Side-chain changes in a minibinder against an archaeal flavodoxin-like protein

The target was an archaeal flavodoxin-like domain-containing protein, or possibly one domain of it: MQLCKKFGRGRLKMNGIIVYGTHFGATKGTAEEIAKILRDNDFDVKLVNVQEEKVKDISEYELVIVGSSLANCKWNRPAEDFVKKFHKEFEHKKLALFVSSVKTIAEREANMEEIANIRKIAFDDKIAKFNLKPIKMGLFGGILDYNKMGFFTRKAMEVAFISRLQNNGFKEAEPGVYDLRDWDEIRSWARELAKKTRD

The starting design was a helical minibinder of 78 residues: SQVEEVKEFVQMVHNEDIIKQLLVLYGKLAEEFKAQGTEESAESAKIEERIYAALEVALENAQNGGTADELREKFAQM

Predicted structure:
């Protein structure tokens, strides 16, 4: 029998870890908001930037959340390396995945085919590669920061996205920076994850 | 490298119209680098030339109904 010591509650406190990697910083802010929502829902959550801190052991966590951004259709390499290292242990845990992407652009265009392609790259391919069984997956908007790209790479990305961003009413958060995040979506996802983890 | 980043991007996008737009853009950049005539612009021109060659391979692949995986193989042979 497990006992939870919480004022005004009677529920077990769930022990979780969020491990994330990011190219332009959006995944950090998203991971922090997910952690905040989970803590408000009686989770004890450790938050790790896998680019800055090596995770050696996940045995104590019941919930494992892995977050990554996509750059050139690739996960952040340290985030994928974390999955590669621990994927067999995930079978005895509750796993969730989230990805920061350009999905919000395709959403405003009602381009369901592009959204499905992004989901395939973000989740389906990784699930197949590592035989993952996540209880929830979150495909979110990220940040496009043209100032962090080399000259030639930036030109290619501008051809692909600038007119689409402008035509769909996106505004620069700073010169050369587009914030594509939908915070209501992210918060709703985190609340649903909290519920699913307790099922 | 930026050459490899653009090659990966073109494989992901797999879109003839975007490849055509990139060819026009990088072709104009080549003219600008040539006109500048500096050591820095000569190095930029080499990077541009490699990107342009990759884009030509990508356009031909797309026009012939090739897949993104087939393009990756063609890039590996460059």
């Amino acid at each position: 029998m497990q006992l939870c010591k919480k004022f005004g509650r009677g529920r077990l406190k769930m022990n979780g870890i969020i491990v994330y990697g990011t190219h332009f910083g959006a995944t950090k802010g998203t991971a922090e908001e997910i952690a905040k929502i989970l803590r408000d829902n009686d989770f004890d959550v450790k938050l790790v930037n896998v680019q800055e801190e090596k995770v050696k052991d996940i045995s104590e966590y019941e919930l494992v959340i892995v977050g990554s951004s996509l750059a050139n259709c690739k996960w952040n390499r340290p985030a994928e390396d974390f999955v590669k290292k621990f994927h067999k242990e995930f079978e005895h845990k509750k796993l969730a995945l989230f990805v920061s992407s350009v999905k919000t652009i395709a959403e405003r265009e009602a381009n369901m085919e592009e959204i499905a392609n992004i989901r395939k790259i973000a989740f389906d391919d990784k699930i197949a590669k590592f035989n993952l069984k996540p209880i929830k997956m979150g495909l979110f908007g990220g940040i496009l920061d043209y100032n962090k790209m080399g000259f030639f790479t930036r030109k290619a990305m501008e051809v692909a996205f600038i007119s689409r961003l402008q035509n769909n009413g996106f505004k620069e958060a700073e010169p050369g920076v587009y914030d594509l995040r939908d915070w209501d979506e992210i918060r709703s996802w985190a609340r649903e994850l909290a519920k699913k983890t307790r099922d | 490298s930026q050459v490899e980043e653009v090659k990966e991007f073109v494989q992901m996008v797999h879109n003839e119209d975007i490849i055509k737009q990139l060819l026009v853009l990088y072709g104009k950049l080549a003219e600008e680098f040539k006109a500048q005539g500096t050591e820095e612009s000569a190095e930029s021109a080499k990077i541009e030339e490699r990107i342009y060659a990759a884009l030509e391979v990508a356009l031909e692949n797309a026009q012939n109904g090739g897949t993104a995986d087939e393009l990756r193989e063609k890039f590996a042979q460059m």

The site centred on a largely hydrophobic, helical stretch of the target, including Phe151, Phe152, Thr153, Ala156, Met157, Val159, Ala160 and Phe161. Nearby lay a target loop bearing Asn72 and Cys73, and a more polar helical surface running from Glu113 to Asp125. Binder helix 1 reached both the hydrophobic stretch and the loop, while helices 2 and 3 gathered around the target's Phe152.

All structures and outcomes here came from computation, and none was measured in an experiment. Each step mutated the reference, meaning the best binder so far, and its mutations were carried forward only if the variant ranked higher.

Step 1. Mutating glutamate 8 to alanine left the ranking about the same. The glutamate had formed a salt bridge with the target's Lys74, whereas alanine rested against Asn72 and Cys73 in that loop. New contacts elsewhere, including a salt bridge from binder Asp69 to target Lys120, may have offset the loss.

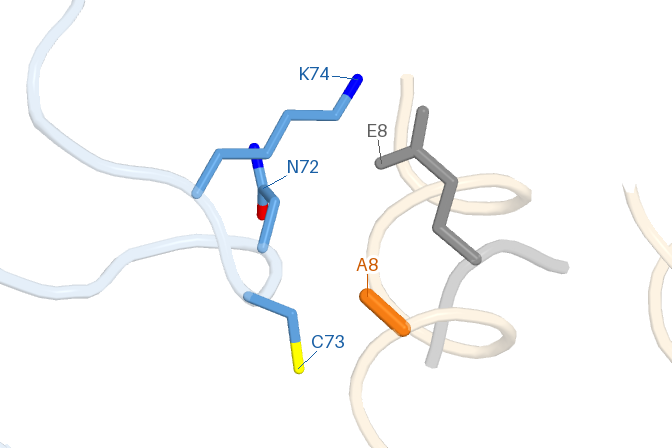
Glutamate 8 (gray) to alanine (orange), with the target's Asn72, Cys73 and Lys74 in blue. The close-ups each come from a single predicted structure, whose polar contacts are dashed; the description keeps to bonds found in a majority of the models.

Step 2. With isoleucine 18 to valine, tyrosine 26 to valine and leucine 29 to tyrosine, the design ranked far lower. Tyr26 had lain against the target's Phe152 and hydrogen-bonded to its backbone, Leu29 had met target Phe151, and Ile18 had grazed target Val159. The variant could not be placed reliably, so its contacts were unknown. Valine lacks tyrosine's reach and hydroxyl, which offered one possible cause.

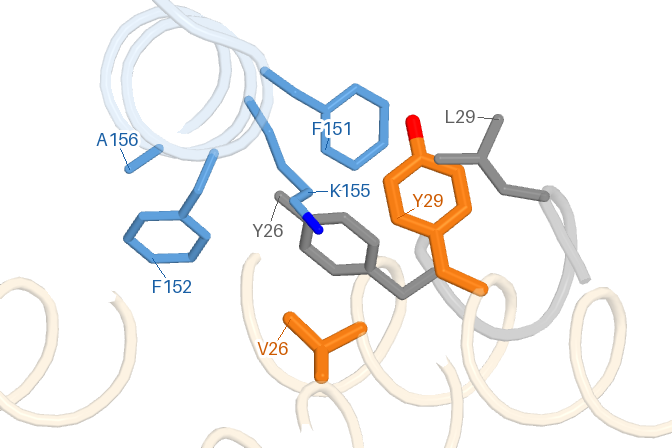
Tyrosine 26 to valine and leucine 29 to tyrosine, with the target's Phe151 and Phe152.

Step 3. Leucine 25 to aspartate and tyrosine 26 to methionine lowered the predicted affinity. Leu25 had packed against the target's Lys155, but aspartate only brushed nearby Val159. Methionine still covered target Phe152, without the backbone hydrogen bond. Either loss could have been responsible.

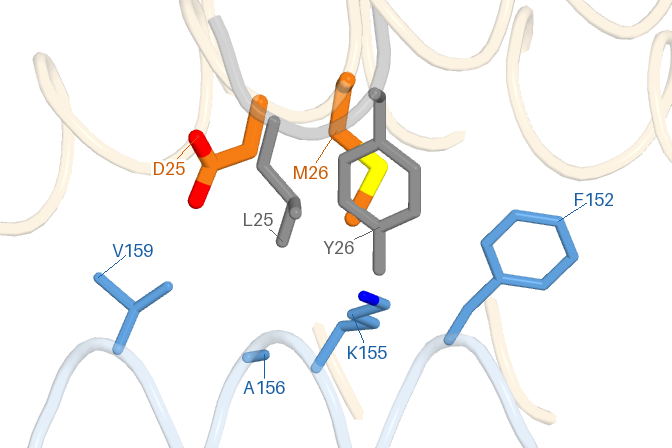
Tyrosine 26 to methionine and leucine 25 to aspartate, with the target's Phe152, Lys155 and Val159.

Step 4. Glutamate 8 to arginine was predicted to be harmless, though no improvement. Arginine lay against the target's Lys74, replacing a salt bridge with two neighbouring positive charges. Together with step 1, this suggested that the bridge contributed little.

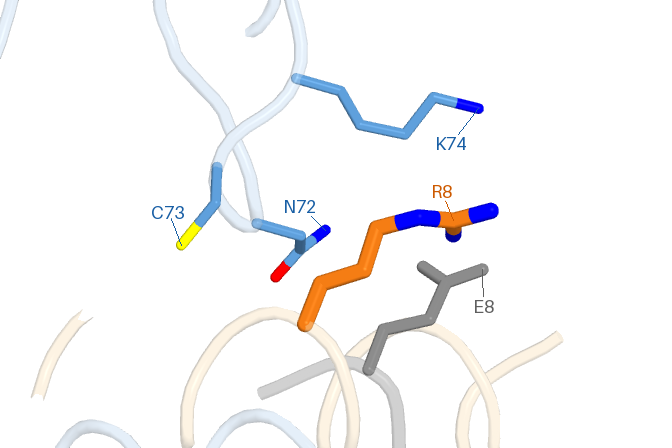
Glutamate 8 to arginine, with the target's Asn72, Cys73 and Lys74.

Step 5. Phenylalanine 9 to isoleucine ranked far higher and gave the new reference. The ring had spanned the target's Ala156, Met157 and Ala160, while isoleucine settled on Met157. Binder Glu5 gained packing and a side-chain hydrogen bond with target Asn72, and binder Glu8 reached target Cys73. The smaller, still hydrophobic side chain probably let helix 1 sit better against the loop.

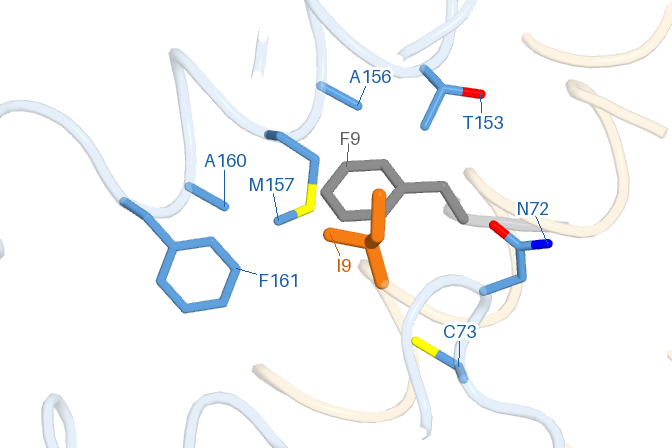
Phenylalanine 9 to isoleucine, with the target's Asn72, Cys73, Ala156, Met157 and Ala160.

Step 6. Glutamine 2 to methionine, leucine 25 to valine and serine 44 to glutamine came out about level with the reference. Gln2 had hydrogen-bonded to the target backbone at Phe151, Phe152 and Thr153. Methionine lost those bonds but lay along target residues 150 to 152, perhaps compensating through packing. Val25 kept only a faint contact with target Lys155, and position 44 remained peripheral.

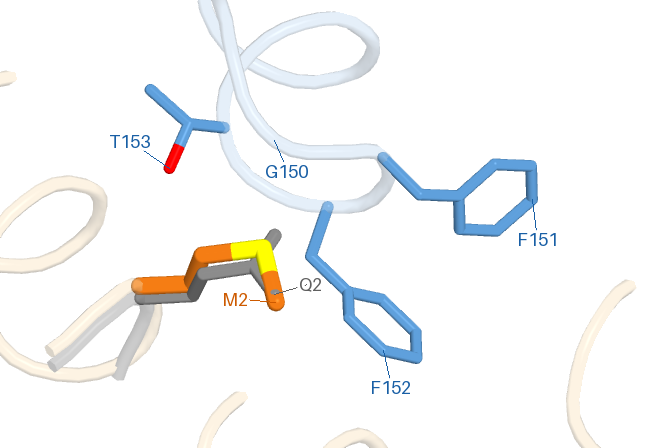
Glutamine 2 to methionine, with target residues Gly150 through Thr153.

Step 7. A variant with glutamine 2 to arginine and isoleucine 47 to tyrosine was predicted to bind more weakly. Arginine touched the target's Phe152 without glutamine's hydrogen bonds, and Tyr47 gave up isoleucine's contact with that ring. Binder Tyr26 also lost its bond to the Phe152 backbone. One or both larger side chains may have disturbed the fit there.

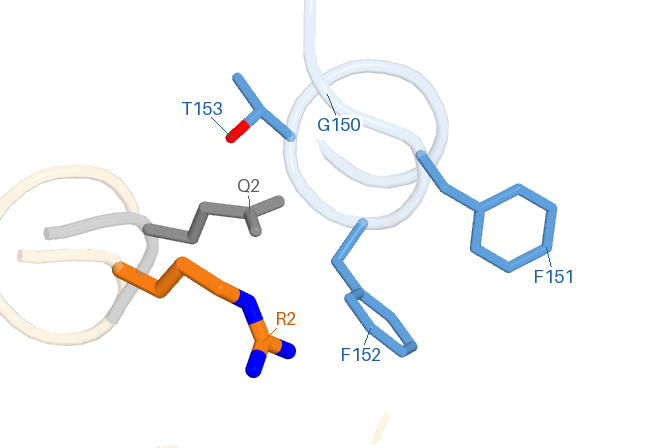
Glutamine 2 to arginine, with target residues Gly150 through Thr153.

Step 8. Glutamine 2 to aspartate, isoleucine 9 to phenylalanine and aspartate 69 to leucine came out far behind in the prediction. Asp2 preserved the backbone hydrogen bonds, while Leu69 no longer met target Lys120. Phe9 resumed its former contacts, and binder Glu5 lost those it had gained with target Asn72. Undoing step 5 was the likeliest cause, although the other mutations could have contributed.

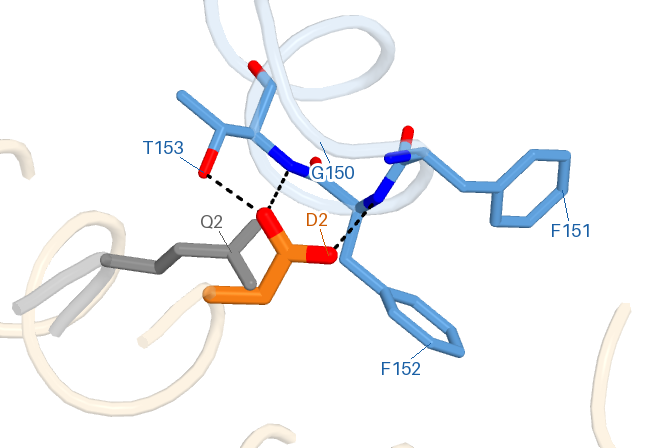
Glutamine 2 to aspartate, with target residues Gly150 through Thr153.

Step 9. Glutamine 2 to tyrosine was predicted to be harmful. The ring lay against the target's Gly150, Phe152 and Thr153 without bonding to their backbone, and binder Val6 parted from target Ala156. Since the methionine variant had tolerated losing the same bonds, the rigid ring probably also shifted helix 1.

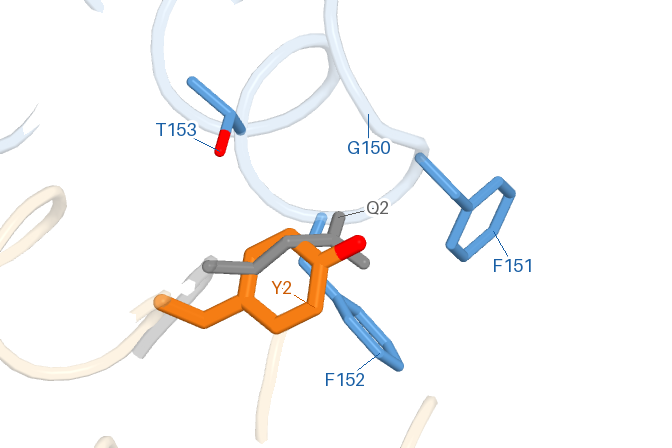
Glutamine 2 to tyrosine, with target residues Gly150 through Thr153.

Step 10. After valine 6 to tryptophan and isoleucine 47 to glutamate, predicted affinity was far lower. Tryptophan kept valine's contact with target Ala156, but binder Gln2 lost its bonds to target Phe151 and Phe152, and position 47 no longer touched Phe152. The bulky indole may have wedged helix 1 away, and a carboxylate was probably a poor partner for an aromatic face.

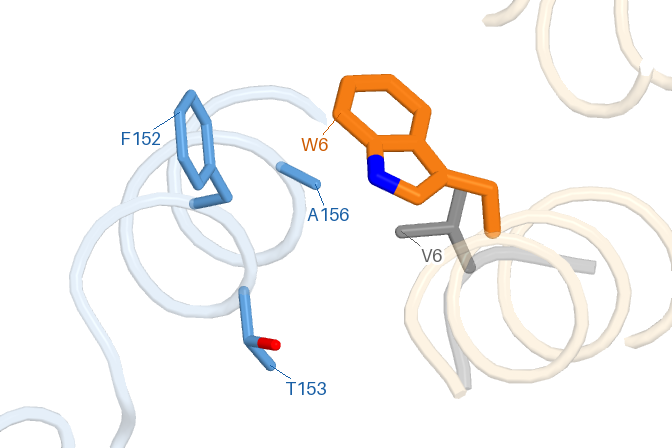
Valine 6 to tryptophan, with the target's Phe152, Thr153 and Ala156.

Step 11. Glutamine 2 to asparagine with tyrosine 26 to serine ranked lower. Asparagine retained only packing against the target's Phe152, and serine made no lasting contact. Both positions thus lost their bonds to the target backbone, plausibly because the shorter side chains placed their polar groups poorly.

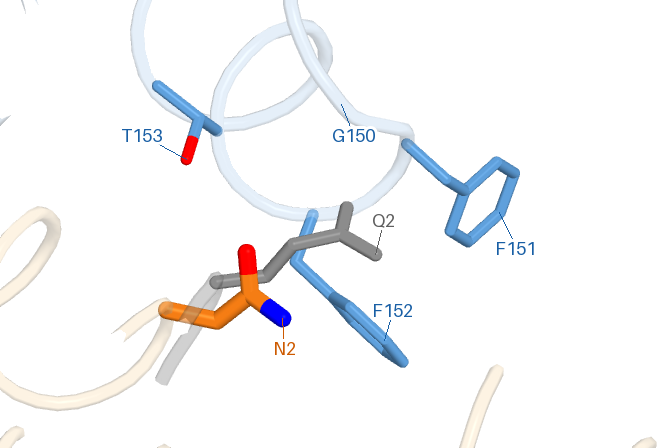
Glutamine 2 to asparagine, with target residues Gly150 through Thr153.

Step 12. Glutamate 8 to alanine, glutamate 48 to serine and alanine 62 to lysine came out ahead in the prediction, and all three entered the reference. Position 8 shifted from the target's Cys73 and Lys74 to Asn72 and Cys73. Ser48, like the glutamate, only skimmed target Phe152, and Lys62 came just within reach of target Glu113. Binder Tyr26 added a bond to the backbone of target Ala156, and binder Phe33 met target Phe151. No single mutation could be credited, and Ala8 alone had been neutral in step 1.

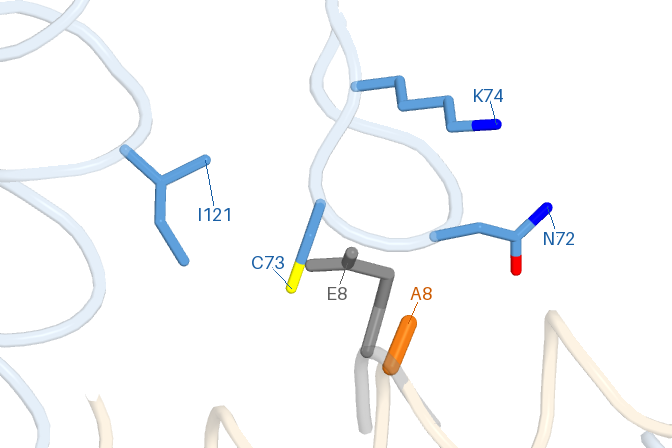
Glutamate 8 to alanine, with the target's Asn72, Cys73, Lys74 and Ile121.

Step 13. Glutamate 5 to serine, serine 44 to valine and arginine 72 to aspartate left predicted affinity essentially unchanged. Ser5 kept a hydrogen bond to target Asn72 but lost target Thr153, while Val44 moved onto target Phe152. Replacing binder Arg72 removed both a salt bridge to target Asp125 and a like-charge approach to target Lys120. Gains and losses may have cancelled.

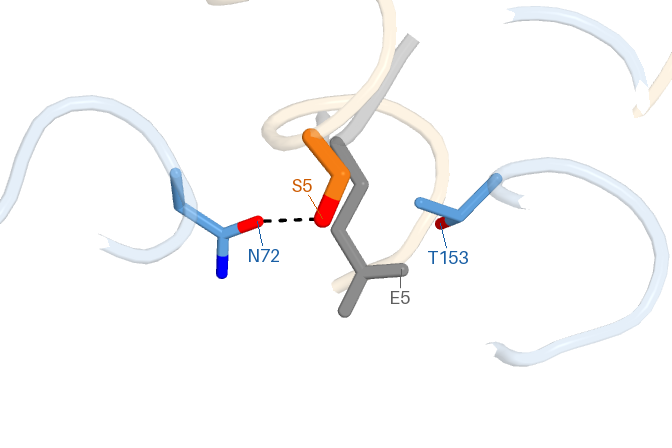
Glutamate 5 to serine, with the target's Asn72 and Thr153.

Step 14. Serine 44 to aspartate made no clear difference to the ranking. Aspartate rested on the target's Phe152, which serine had scarcely reached. With glutamine and valine also tolerated, this appeared to be a permissive edge position.

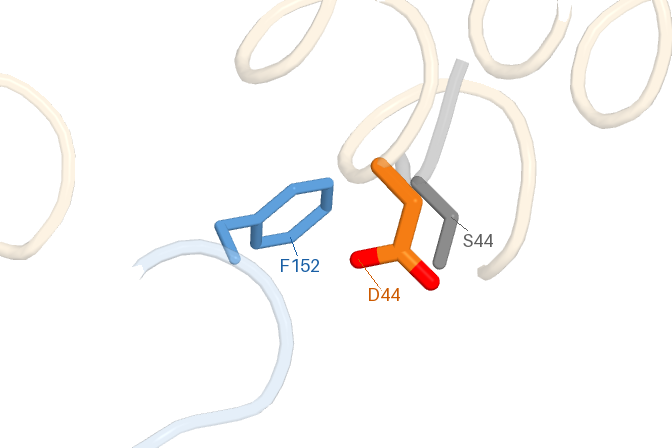
Serine 44 to aspartate, with the target's Phe152.

Step 15. Isoleucine 9 to glutamate, tyrosine 26 to glutamine and aspartate 69 to glutamine were together predicted to be very harmful. Ile9 had contacted target Met157, Tyr26 had bonded to target Phe152 and Ala156, and Asp69 had paired with target Lys120. No dependable model of the complex emerged, so the cause was uncertain, but burying a charge at position 9 would probably be costly.

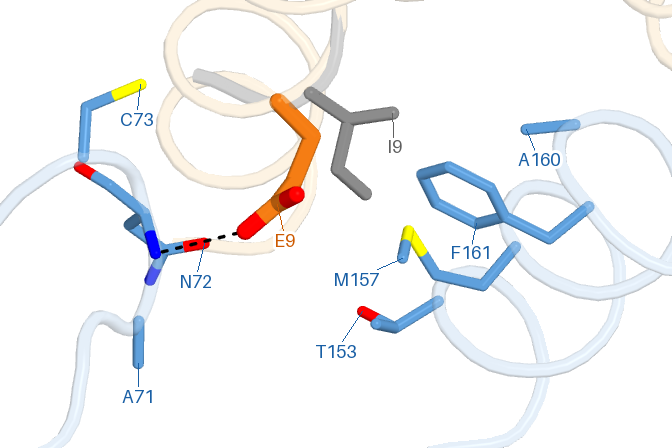
Isoleucine 9 to glutamate, with the target's Cys73, Met157, Ala160 and Phe161.

Step 16. With glutamate 5 to leucine and tyrosine 26 to isoleucine, the design fell behind in the prediction. Leucine still lay against the target's Asn72 and Thr153, but its side chain could not hydrogen-bond to them. Isoleucine lost both of tyrosine's backbone bonds and most of its contact with target Phe152. Because position 5 had accepted serine, position 26 seemed the likelier cause.

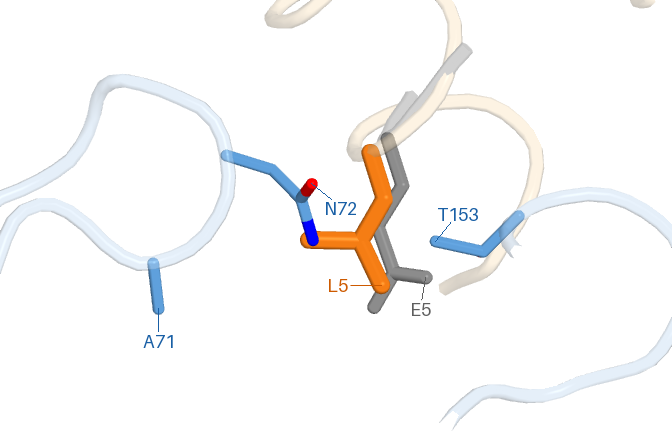
Glutamate 5 to leucine, with the target's Ala71, Asn72 and Thr153.

Step 17. The variant with glutamine 11 to valine and glutamine 21 to glutamate was predicted to bind more tightly and became the reference. Gln11 had hardly touched the target's Asn117 and Ile121, whereas valine nestled against target Cys73 and bonded to Asn117 through its own backbone. Glu21 kept glutamine's contact with target Val159, and binder Ile9 extended its packing to target Ala156 and Phe161. These changes suggested a better-seated helix 1, although neither mutation was tested alone.

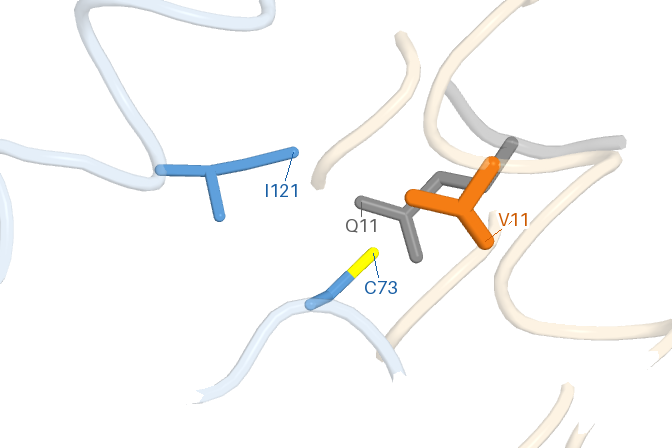
Glutamine 11 to valine, with the target's Cys73 and Ile121.

The design from step 17 was the best overall, ranking far higher than the start, and its interface was predicted with confidence. It differed from the start in carrying Ala8, Ile9, Val11, Glu21, Ser48 and Lys62: SQVEEVKAIVVMVHNEDIIKELLVLYGKLAEEFKAQGTEESAESAKISERIYAALEVALENKQNGGTADELREKFAQM

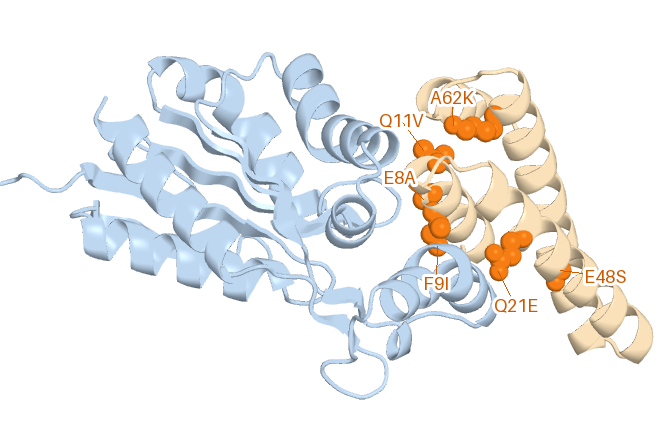
The final complex, with the target in pale blue, the binder in pale orange and the side chains that differ from the start as orange spheres.

Against this target, the predictions favored closely fitted hydrophobic packing backed by hydrogen bonds to the target backbone. The clearest preference was at binder position 9, where isoleucine, facing target Met157, ranked far above phenylalanine. Position 26 appeared to need tyrosine, with a ring to cover target Phe152 and a hydroxyl to reach the backbone. Every variant replacing it ranked lower, though each carried other mutations. Binder Phe33, Ile47 and Ile51 completed the nonpolar surround of Phe152, and position 2 suited glutamine or a flexible methionine.

The favored design also placed small nonpolar side chains at binder positions 6, 8 and 11. At the rim, its Lys62, Asp69 and Arg72 paired with the target's Glu113, Lys120 and Asp125, although no step isolated the value of those bridges. The predictions argued against tyrosine at position 2 and phenylalanine at 9. Less certainly, because the mutations came in groups, they also disfavored arginine or asparagine at 2, tryptophan at 6, tyrosine at 47, and acidic side chains at 9, 25 or 47.